A tryptophan at the end of a helix is the most distinctive residue of this site. It belongs to the target, the CobE/GbiG C-terminal domain-containing protein from Acetobacteraceae, and greasy side chains and open backbone lie around it. The binder is a nanobody, a single antibody domain that makes much of its contact through three loops, CDR1 to CDR3. Structures and outcomes alike were computed here, not measured, so an experiment could show different effects on binding.

Target sequence: MIVGGLGCRLEASPEAMVEVVKQAIATWGLPHCFAVPPFRARHAAVQAVAQFFSLPVRTVDLLALASAQPRCLTHSERARITMGFGSIAEGCALAALGPQGRLLGARLAGEGVTCAFATRAGRVFSR

Starting binder sequence: QVQLVETGGGLVQPGGSLKLSCAASGSIVSFNSMGWYRQAPGKQRELVATMISSGSTYSEDSVKGRFTISRDNAKNTVYLQMNSLKPEDTAVYYCNAIRLSGGFERYWGQGTQVTVSS

A model of the two together, with the target as the first chain:
Amino acid sequence: MIVGGLGCRLEASPEAMVEVVKQAIATWGLPHCFAVPPFRARHAAVQAVAQFFSLPVRTVDLLALASAQPRCLTHSERARITMGFGSIAEGCALAALGPQGRLLGARLAGEGVTCAFATRAGRVFSR
Amino acid sequence: QVQLVETGGGLVQPGGSLKLSCAASGSIVSFNSMGWYRQAPGKQRELVATMISSGSTYSEDSVKGRFTISRDNAKNTVYLQMNSLKPEDTAVYYCNAIRLSGGFERYWGQGTQVTVSS
Repeated sequence: MIVGGLGCRLEASPEAMVEVVKQAIATWGLPHCFAVPPFRARHAAVQAVAQFFSLPVRTVDLLALASAQPRCLTHSERARITMGFGSIAEGCALAALGPQGRLLGARLAGEGVTCAFATRAGRVFSR
Repeated sequence: QVQLVETGGGLVQPGGSLKLSCAASGSIVSFNSMGWYRQAPGKQRELVATMISSGSTYSEDSVKGRFTISRDNAKNTVYLQMNSLKPEDTAVYYCNAIRLSGGFERYWGQGTQVTVSS
């Protein structure tokens, strides 16, 4: 099971989010679902991704998102200041999978958007 | 060891059709996903179409409506039906599989040439 975590600014375009997700899918495969913080669940970019790929979107618990932050590979100072979390996309992917979640790589970024994929299968070898 | 073997490539005229096959050495139901990538001369390898175990699919915009990915679990084979072929579809087509049971494992076939030319 692969989960795609999504992050975006309020002004982010739906097209930018779809494009960054296409890049992630080319790299890591099609996810089972997307994961977002509750405060972005109705954002047009998140809704566009769910519709374009015909995949469900889950909201993650904010305590789980906070607990995932030390396991993230990258952090955004802007995101930390504005939303209280330095790693939204990576954090949401990990939070959706629980403590056994592992990132497939660092987030991919577009114009005001980010995505990161995670799985519960550990990353024990590179191929 | 997973082996993926592509067949069905060849030379075809514009507007023609081909069906690619990718036979796996093991059960394809154990893969999280299988799919097709392509690489034209001088270009990077790009995703064409992919299917996950739930049956959900994704296809790149340039091939939507023309290419269809499908599978036959009993034959351990994934297919790419390619219709309305254009010269820009000319590339080596690679089968790809992802397995998650031992971590993230990605497997590639050897590739099959598709040439669309008059």

Residues are numbered sequentially along each chain, not by an antibody scheme. In the starting model, the binder's Phe104 (CDR3) packed against the target's Trp28 and Leu104. The side chains of Tyr37 (framework) and Arg106 (CDR3) hydrogen bonded to the target's backbone at Ala26 and Thr27 respectively. Leu47, in the framework, and Tyr58, at the end of CDR2, covered a greasy patch that included the target's Ile25, Leu30 and Phe53. At the edge, the binder's Asp61 formed a salt bridge with the target's Lys22. The starting design was the first reference. A replacement was carried forward only when it was predicted to beat the reference of the moment.

## Trial 1: isoleucine in place of Ser56

What the Ile56 variant was predicted to do to binding, relative to the reference, was reduce it, by a plain margin. The starting design remained the reference. Ser56, in CDR2, had made only light contact with the target's Leu30 and Leu55. Ile56 settled more firmly against Leu55, yet that extra greasy contact did not pay. The contacts do not show why.

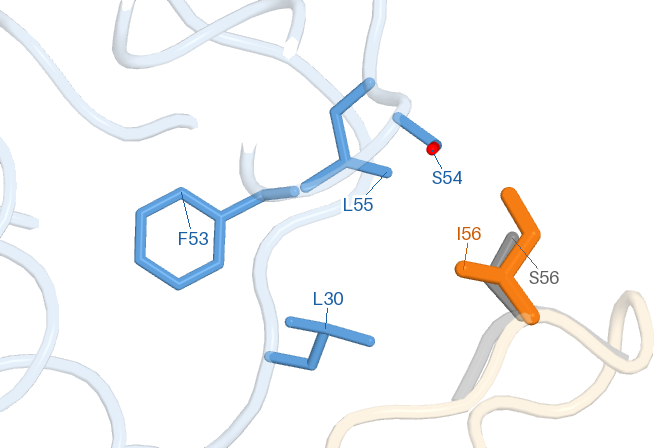
Isoleucine in place of Ser56, with the old side chain in gray, the new one in orange and the target's Leu30, Phe53, Ser54 and Leu55 in blue. Only one of the repeated predictions is pictured each time, with dashes for its possible hydrogen bonds; the text counts only contacts that most of the models share.

## Trial 2: threonine in place of Gly102, histidine in place of Arg106

With the binder carrying both replacements, its affinity for the target was predicted to fall, and by a large margin. Neither was kept. Both residues sit in CDR3. Gly102 had lightly touched the target's Gly122, while the side chain of Arg106 had hydrogen bonded to the backbone of Thr27. The model could not place the double variant with confidence, so its new contacts cannot be read. The shorter histidine may have reached the backbone less well, but the trial does not separate the two replacements.

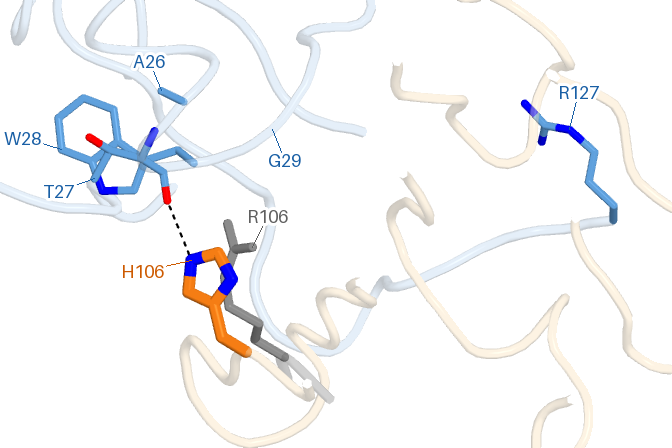
Histidine in place of Arg106, near the target's Ala26, Thr27, Trp28, Gly29 and Arg127.

## Trial 3: glycine in place of Ser56

Assessed with Gly56, the binder was predicted to underperform the reference by a wide margin. Ser56 stayed. Glycine has no side chain, and the light touch on the target's Leu55 disappeared, leaving only a faint one on Leu30. So small a loss hardly accounts for so large a drop. Glycine also makes a loop more flexible, which may have contributed.

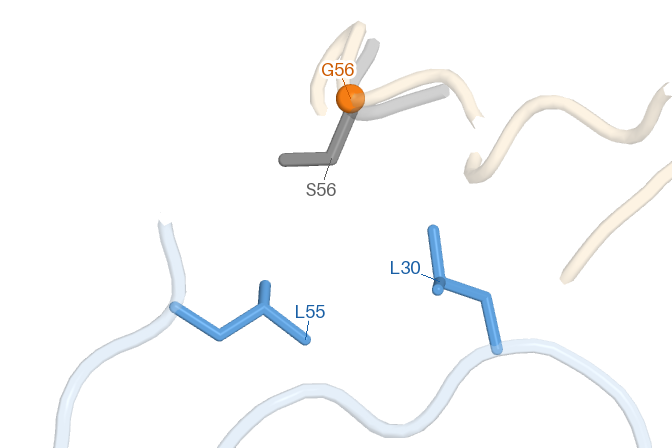
Glycine in place of Ser56, beside the target's Leu30 and Leu55.

## Trial 4: threonine in place of Ile98

With Thr98 present, the binder's hold on the target was predicted to loosen greatly. The reference did not change. Ile98, in CDR3, had sat lightly against the target's Trp28 and Gly29. Threonine is similar in size but more polar, which probably suited the face of a tryptophan less well. The variant had no reliable modelled position, so this rests on the old contacts alone.

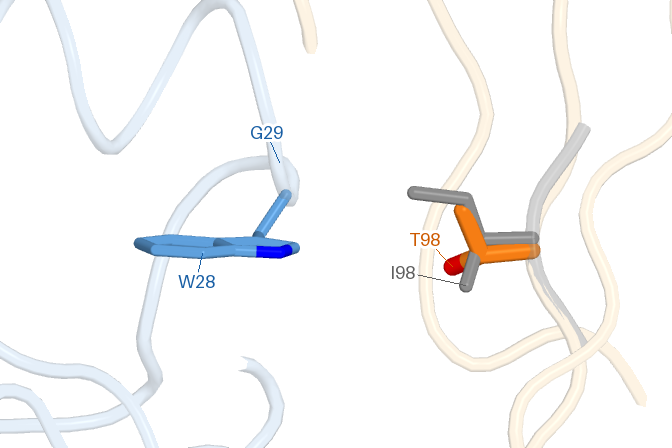
Threonine in place of Ile98, next to the target's Trp28 and Gly29.

## Trial 5: tryptophan in place of Tyr107

Once Trp107 was introduced, the predicted verdict for binding was severe impairment. Tyr107 was retained. This CDR3 residue had no steady contact with the target, and neither did the tryptophan that replaced it. The contacts therefore leave the result unexplained. The larger ring might have disturbed the binder's own packing, but nothing here tests that.

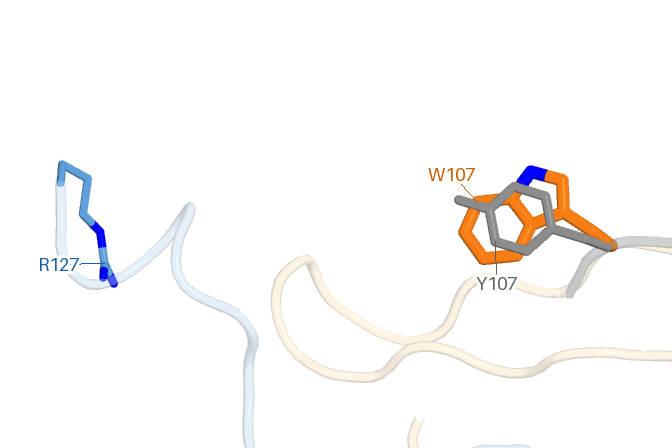
Tryptophan in place of Tyr107, with the target's Arg127 nearby.

## Trial 6: asparagine in place of Ile52

What Asn52 produced, where the target was concerned, was tighter predicted binding, by a plain margin. The variant became the new reference. Ile52, in CDR2, had packed on the target's Leu30 and His32. Asn52 kept both contacts, and its side chain added a hydrogen bond to the backbone of Pro31. A small polar side chain probably suited this spot because it could satisfy the exposed backbone without giving up the packing. Elsewhere, the binder's Leu100 exchanged its contact with the target's Met1 for one with Thr119.

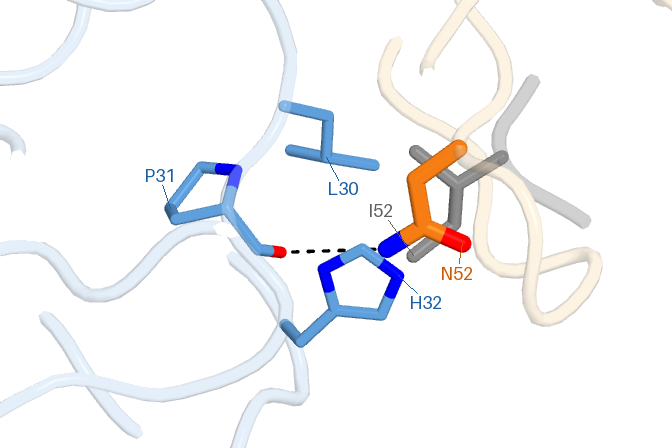
Asparagine in place of Ile52, facing the target's Leu30, Pro31 and His32.

## Trial 7: lysine in place of Asn52, glycine in place of Leu100

What the double variant was predicted to do to binding, relative to the reference, was reduce it severely. Both replacements were dropped. Asn52 had held the contacts gained in the previous trial. Leu100, in CDR3, had packed on the target's Ile2 and Thr119, and its backbone had hydrogen bonded to the target's Arg102. No dependable pose emerged for the variant. Lysine brought length and charge to a snug spot, while glycine removed a greasy side chain. Either could have done harm, and the pair does not show which did.

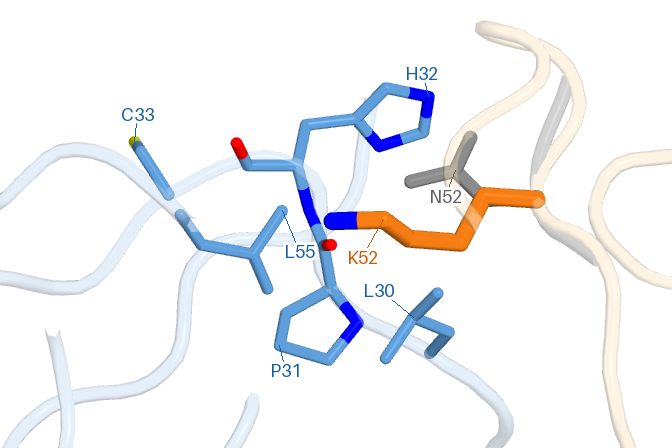
Lysine in place of Asn52, laid onto the earlier design's pose, with the target's Leu30, Pro31, His32, Cys33 and Leu55.

## Trial 8: aspartate in place of Asn52, arginine in place of Tyr58

With both replacements in the binder, its affinity for the target was predicted to fall a long way. The reference stood. Tyr58 had packed on the target's Leu30 and Phe53, and Asn52 had bridged to the backbone of Pro31. The variant's placement was too uncertain to give new contacts. Aspartate is close to asparagine in size but carries a charge, and arginine put another beside a greasy patch. Charge in poorly suited places is a likely cause, though the blame cannot be divided.

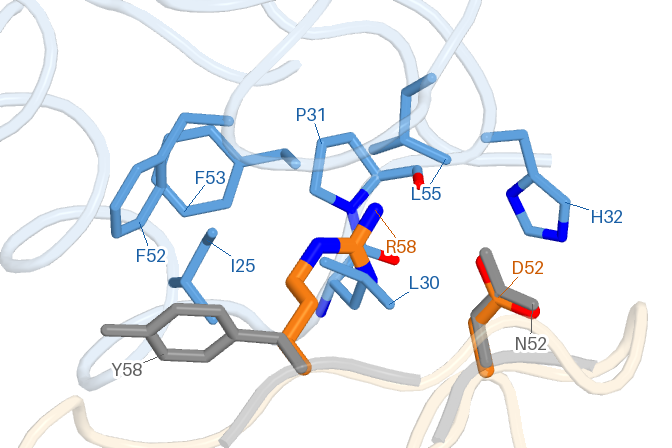
Arginine in place of Tyr58 and aspartate in place of Asn52, laid onto the earlier design's pose, with the target's Ile25, Leu30, Pro31, His32, Phe52, Phe53 and Leu55.

## Trial 9: leucine in place of Ser54, histidine in place of Arg106

Assessed with Leu54 and His106 together, the binder was predicted to fall far short of the reference. Neither went forward. Ser54, in CDR2, had only brushed the target's His32, whereas Leu54 packed against it. At the other site, Arg106 had hydrogen bonded to the backbone of both Ala26 and Thr27, and His106 kept only the bond to Thr27. The lost bond may have mattered more than the added packing, but the two changes came together.

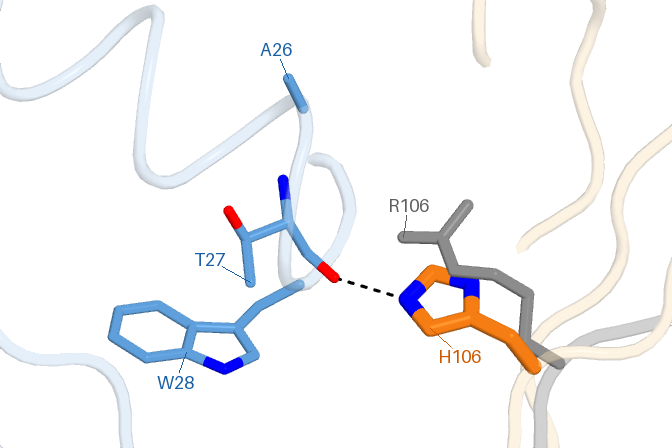
Histidine in place of Arg106, by the target's Ala26, Thr27 and Trp28.

## Trial 10: alanine in place of Leu100, glycine in place of Ser101

With Ala100 and Gly101 present, the binder's hold on the target was predicted to tighten plainly. Both were carried forward into a new reference. Ala100 gave up the contact with the target's Ile2 but still packed on Thr119, and its backbone now hydrogen bonded to Thr119 instead of Arg102. Ser101 had only grazed Gly122 and Arg123, while Gly101 formed a backbone-to-backbone hydrogen bond with Gly122. Smaller residues may have let the loop lie closer to the target's backbone. The credit belongs to the pair.

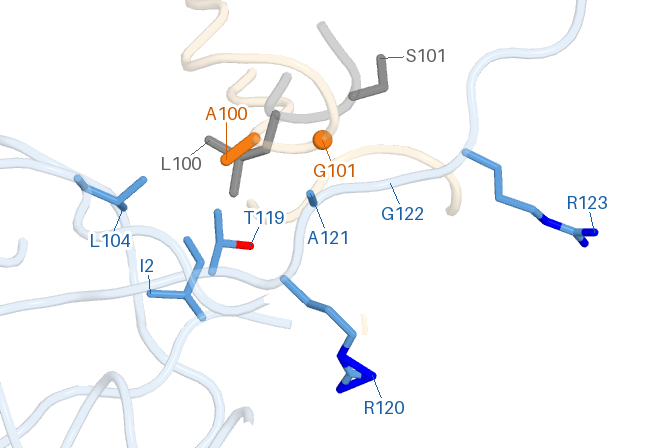
Alanine in place of Leu100 and glycine in place of Ser101, along the target's Ile2, Leu104, Thr119, Arg120, Ala121, Gly122 and Arg123.

## Trial 11: isoleucine in place of Asn52

Once Ile52 was reintroduced, the predicted verdict for binding was heavy impairment. Asn52 stayed in the reference. This returned the starting residue to a binder that had since changed in CDR3. Ile52 still packed on the target's Leu30 and His32, but the hydrogen bond to the backbone of Pro31 was gone. That loss is the likeliest reason, since the packing was retained.

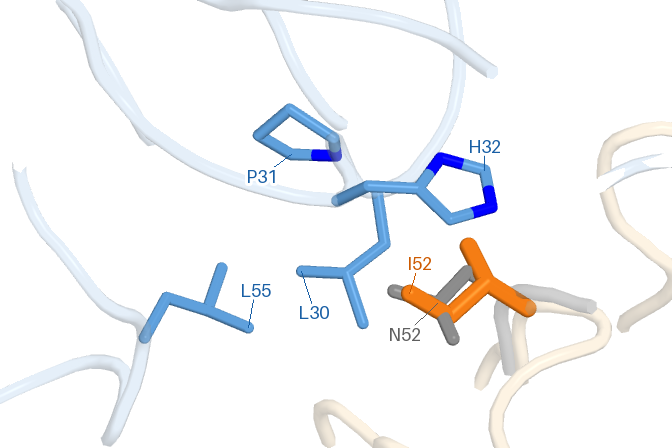
Isoleucine in place of Asn52, with the target's Leu30, Pro31, His32 and Leu55.

## Trial 12: lysine in place of Asn52

What Lys52 produced, where the target was concerned, was far weaker predicted binding. The reference was unchanged. Here lysine was tried without a partner, so the drop was its own. The model gave no trustworthy position for the variant, and the asparagine's packing and hydrogen bond could not be counted on. A long, charged side chain was probably a poor fit where a short, neutral one had served.

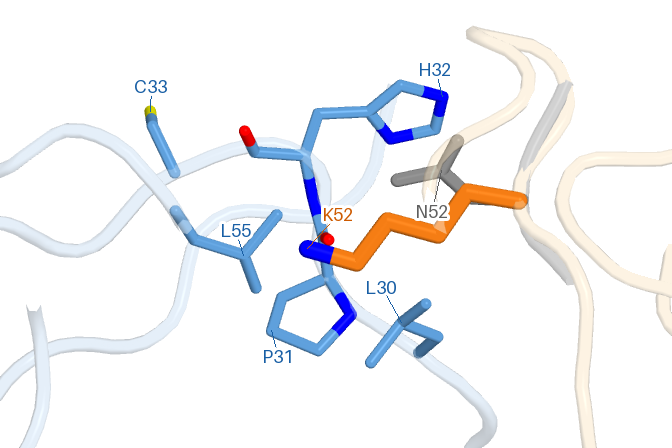
Lysine in place of Asn52, laid onto the earlier design's pose, with the target's Leu30, Pro31, His32, Cys33 and Leu55.

## Trial 13: methionine in place of Asn32, arginine in place of Tyr58

What this double variant was predicted to do to binding, relative to the reference, was reduce it by a large margin. It was set aside. Asn32, in CDR1, had packed on the target's Ile2, and Tyr58 on Leu30 and Phe53. Neither new side chain could be located reliably. Arginine again put a charge where an aromatic ring had covered greasy residues, a plausible cause, but methionine's share is unknown.

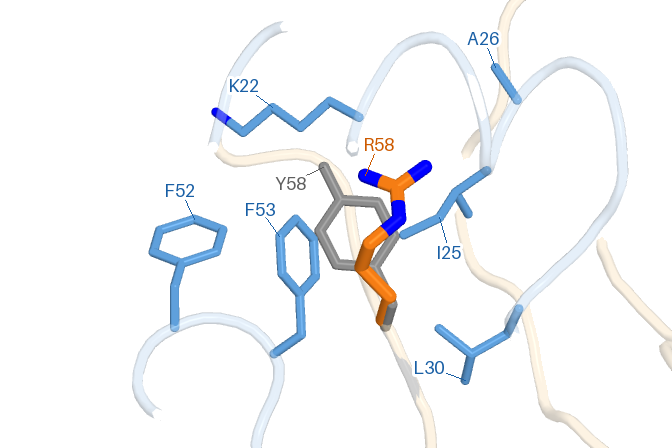
Arginine in place of Tyr58, laid onto the earlier design's pose, with the target's Lys22, Ile25, Ala26, Leu30, Phe52 and Phe53.

## Trial 14: arginine in place of Gly101

With the binder carrying Arg101, its affinity for the target was predicted to hold about steady. A tie did not displace the reference, so Gly101 remained. The backbone-to-backbone hydrogen bond with the target's Gly122 was lost, leaving light touches on Arg120 and Gly122. Meanwhile the neighboring Ala100 gained packing on Ile2. The gain may have offset the loss.

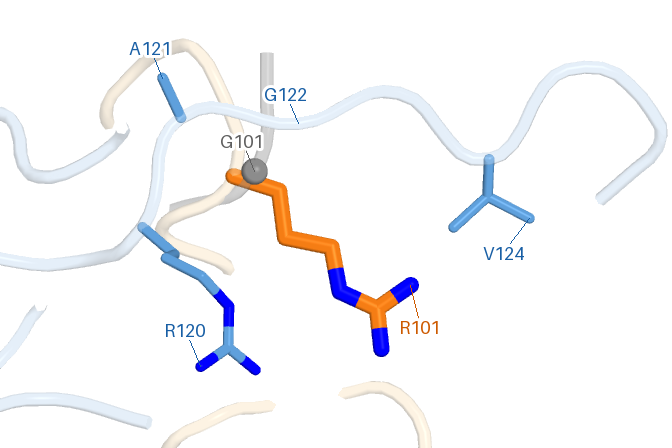
Arginine in place of Gly101, near the target's Arg120, Ala121, Gly122 and Val124.

## Trial 15: methionine in place of Arg106

Assessed with Met106, the binder was predicted to trail the reference by a wide margin. Arg106 was kept. The arginine side chain had hydrogen bonded to the backbone of the target's Thr27. Methionine, which cannot form such a bond through its side chain, merely grazed Leu30 and Phe53, and the whole binder settled in a different pose. Loss of that polar anchor is a reasonable explanation.

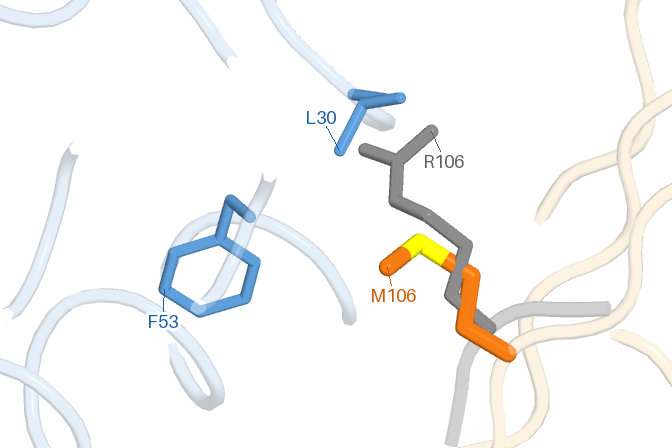
Methionine in place of Arg106, with the old binder laid onto the new pose and the target's Leu30 and Phe53 shown.

## Trial 16: isoleucine in place of Thr50, aspartate in place of Gly101

With Ile50 and Asp101 present, the binder's hold on the target was predicted to tighten by a plain margin. Both were carried forward, making another new reference. Thr50, in CDR2, had touched the target's Ile25 and Leu30 only lightly, whereas the greasier Ile50 packed on Gly29 and Leu30. Asp101 lost the backbone bond to Gly122 but lay lightly against several residues, including Arg120 and Arg123, whose positive charge may have suited it. The two effects were not separated.

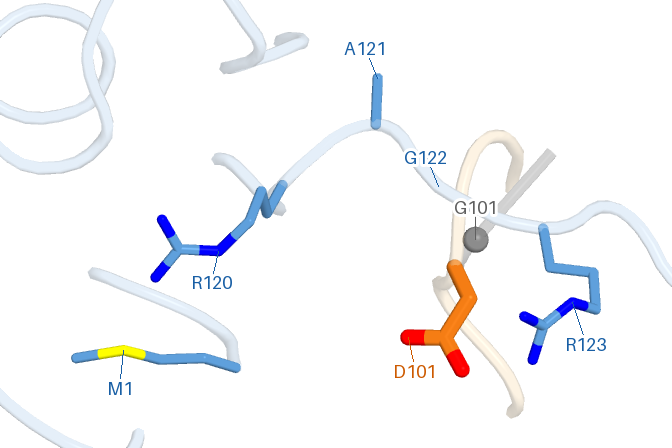
Aspartate in place of Gly101, among the target's Met1, Arg120, Ala121, Gly122 and Arg123.

## Trial 17: tyrosine in place of Ser27, tryptophan in place of Tyr58

Once both replacements were introduced, the predicted verdict for binding was marked impairment. The reference held. Ser27, in CDR1, had no steady contact with the target, and nor did Tyr27. Trp58 kept the packing on Leu30 and Phe53 and added Phe52, while Ile50 gained contact with Ile25. On contacts alone the variant looked richer, so they do not explain the drop, nor which replacement caused it.

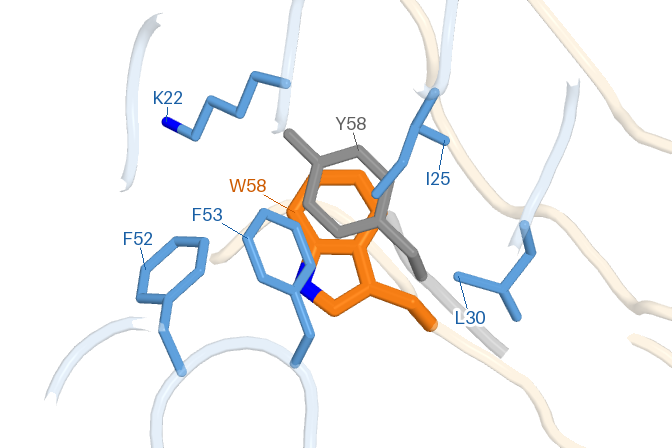
Tryptophan in place of Tyr58, over the target's Lys22, Ile25, Leu30, Phe52 and Phe53.

## Trial 18: glycine in place of Asn52

What Gly52 produced, where the target was concerned, was plainly weaker predicted binding. Asn52 kept its place. Without a side chain, the position lost its packing on the target's His32 and its hydrogen bond to the backbone of Pro31, and only a slight touch on Leu30 remained. Those losses fit the decline.

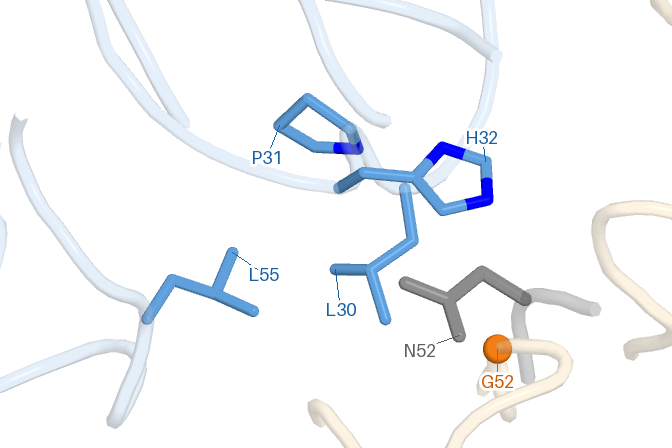
Glycine in place of Asn52, beside the target's Leu30, Pro31, His32 and Leu55.

## The best design

The best design overall was the reference set in trial 16. It differed from the start by Ile50, Asn52, Ala100 and Asp101, and was predicted to bind far better than the starting design.

Best binder sequence: QVQLVETGGGLVQPGGSLKLSCAASGSIVSFNSMGWYRQAPGKQRELVAIMNSSGSTYSEDSVKGRFTISRDNAKNTVYLQMNSLKPEDTAVYYCNAIRADGGFERYWGQGTQVTVSS

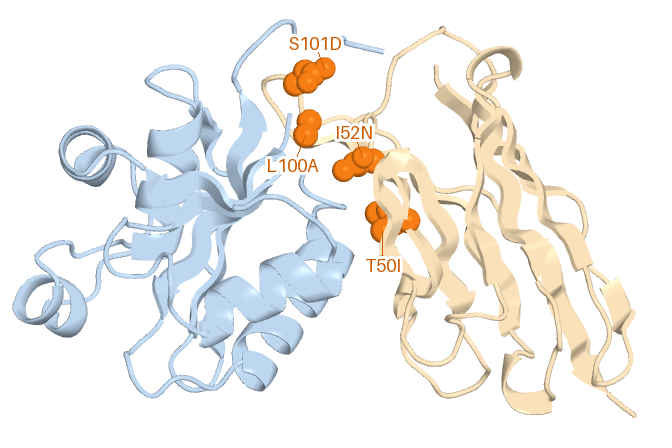
The whole complex, with the target in pale blue, the binder in pale orange and the side chains that differ from the start as orange spheres.

## What this target wants from a binder

The predictions favored a short, neutral, polar side chain at binder position 52, able to pack on the target's Leu30 and His32 while hydrogen bonding to the backbone of Pro31. Asparagine did this. Isoleucine, glycine and lysine each lost ground alone, and aspartate did so alongside another change.

They also favored arginine at position 106, bonded to the backbone around Ala26 and Thr27. Methionine failed there alone, and histidine failed in two pairings. Beside Trp28, greasy Ile98 did better than threonine. Tyr58 was best left over Leu30 and Phe53: arginine and tryptophan fared badly there, though always with a partner. Ser56 did better than either isoleucine or glycine.

Ile50, over Gly29 and Leu30, looked helpful, but it arrived together with Asp101. Position 101 seemed tolerant, since glycine and arginine scored alike. Ala100 also came in a pair, so its own worth is uncertain. Tyr37, Leu47, Asp61 and Phe104 were never varied, and their steady contacts are a reason to keep them.

The main things to avoid were a long charged side chain at position 52 and the loss of the side-chain bonds to the target's backbone. Extra greasy contact was no guarantee of a gain, as Ile56 showed. Even a residue without steady contact, such as Tyr107, was costly to change in these predictions.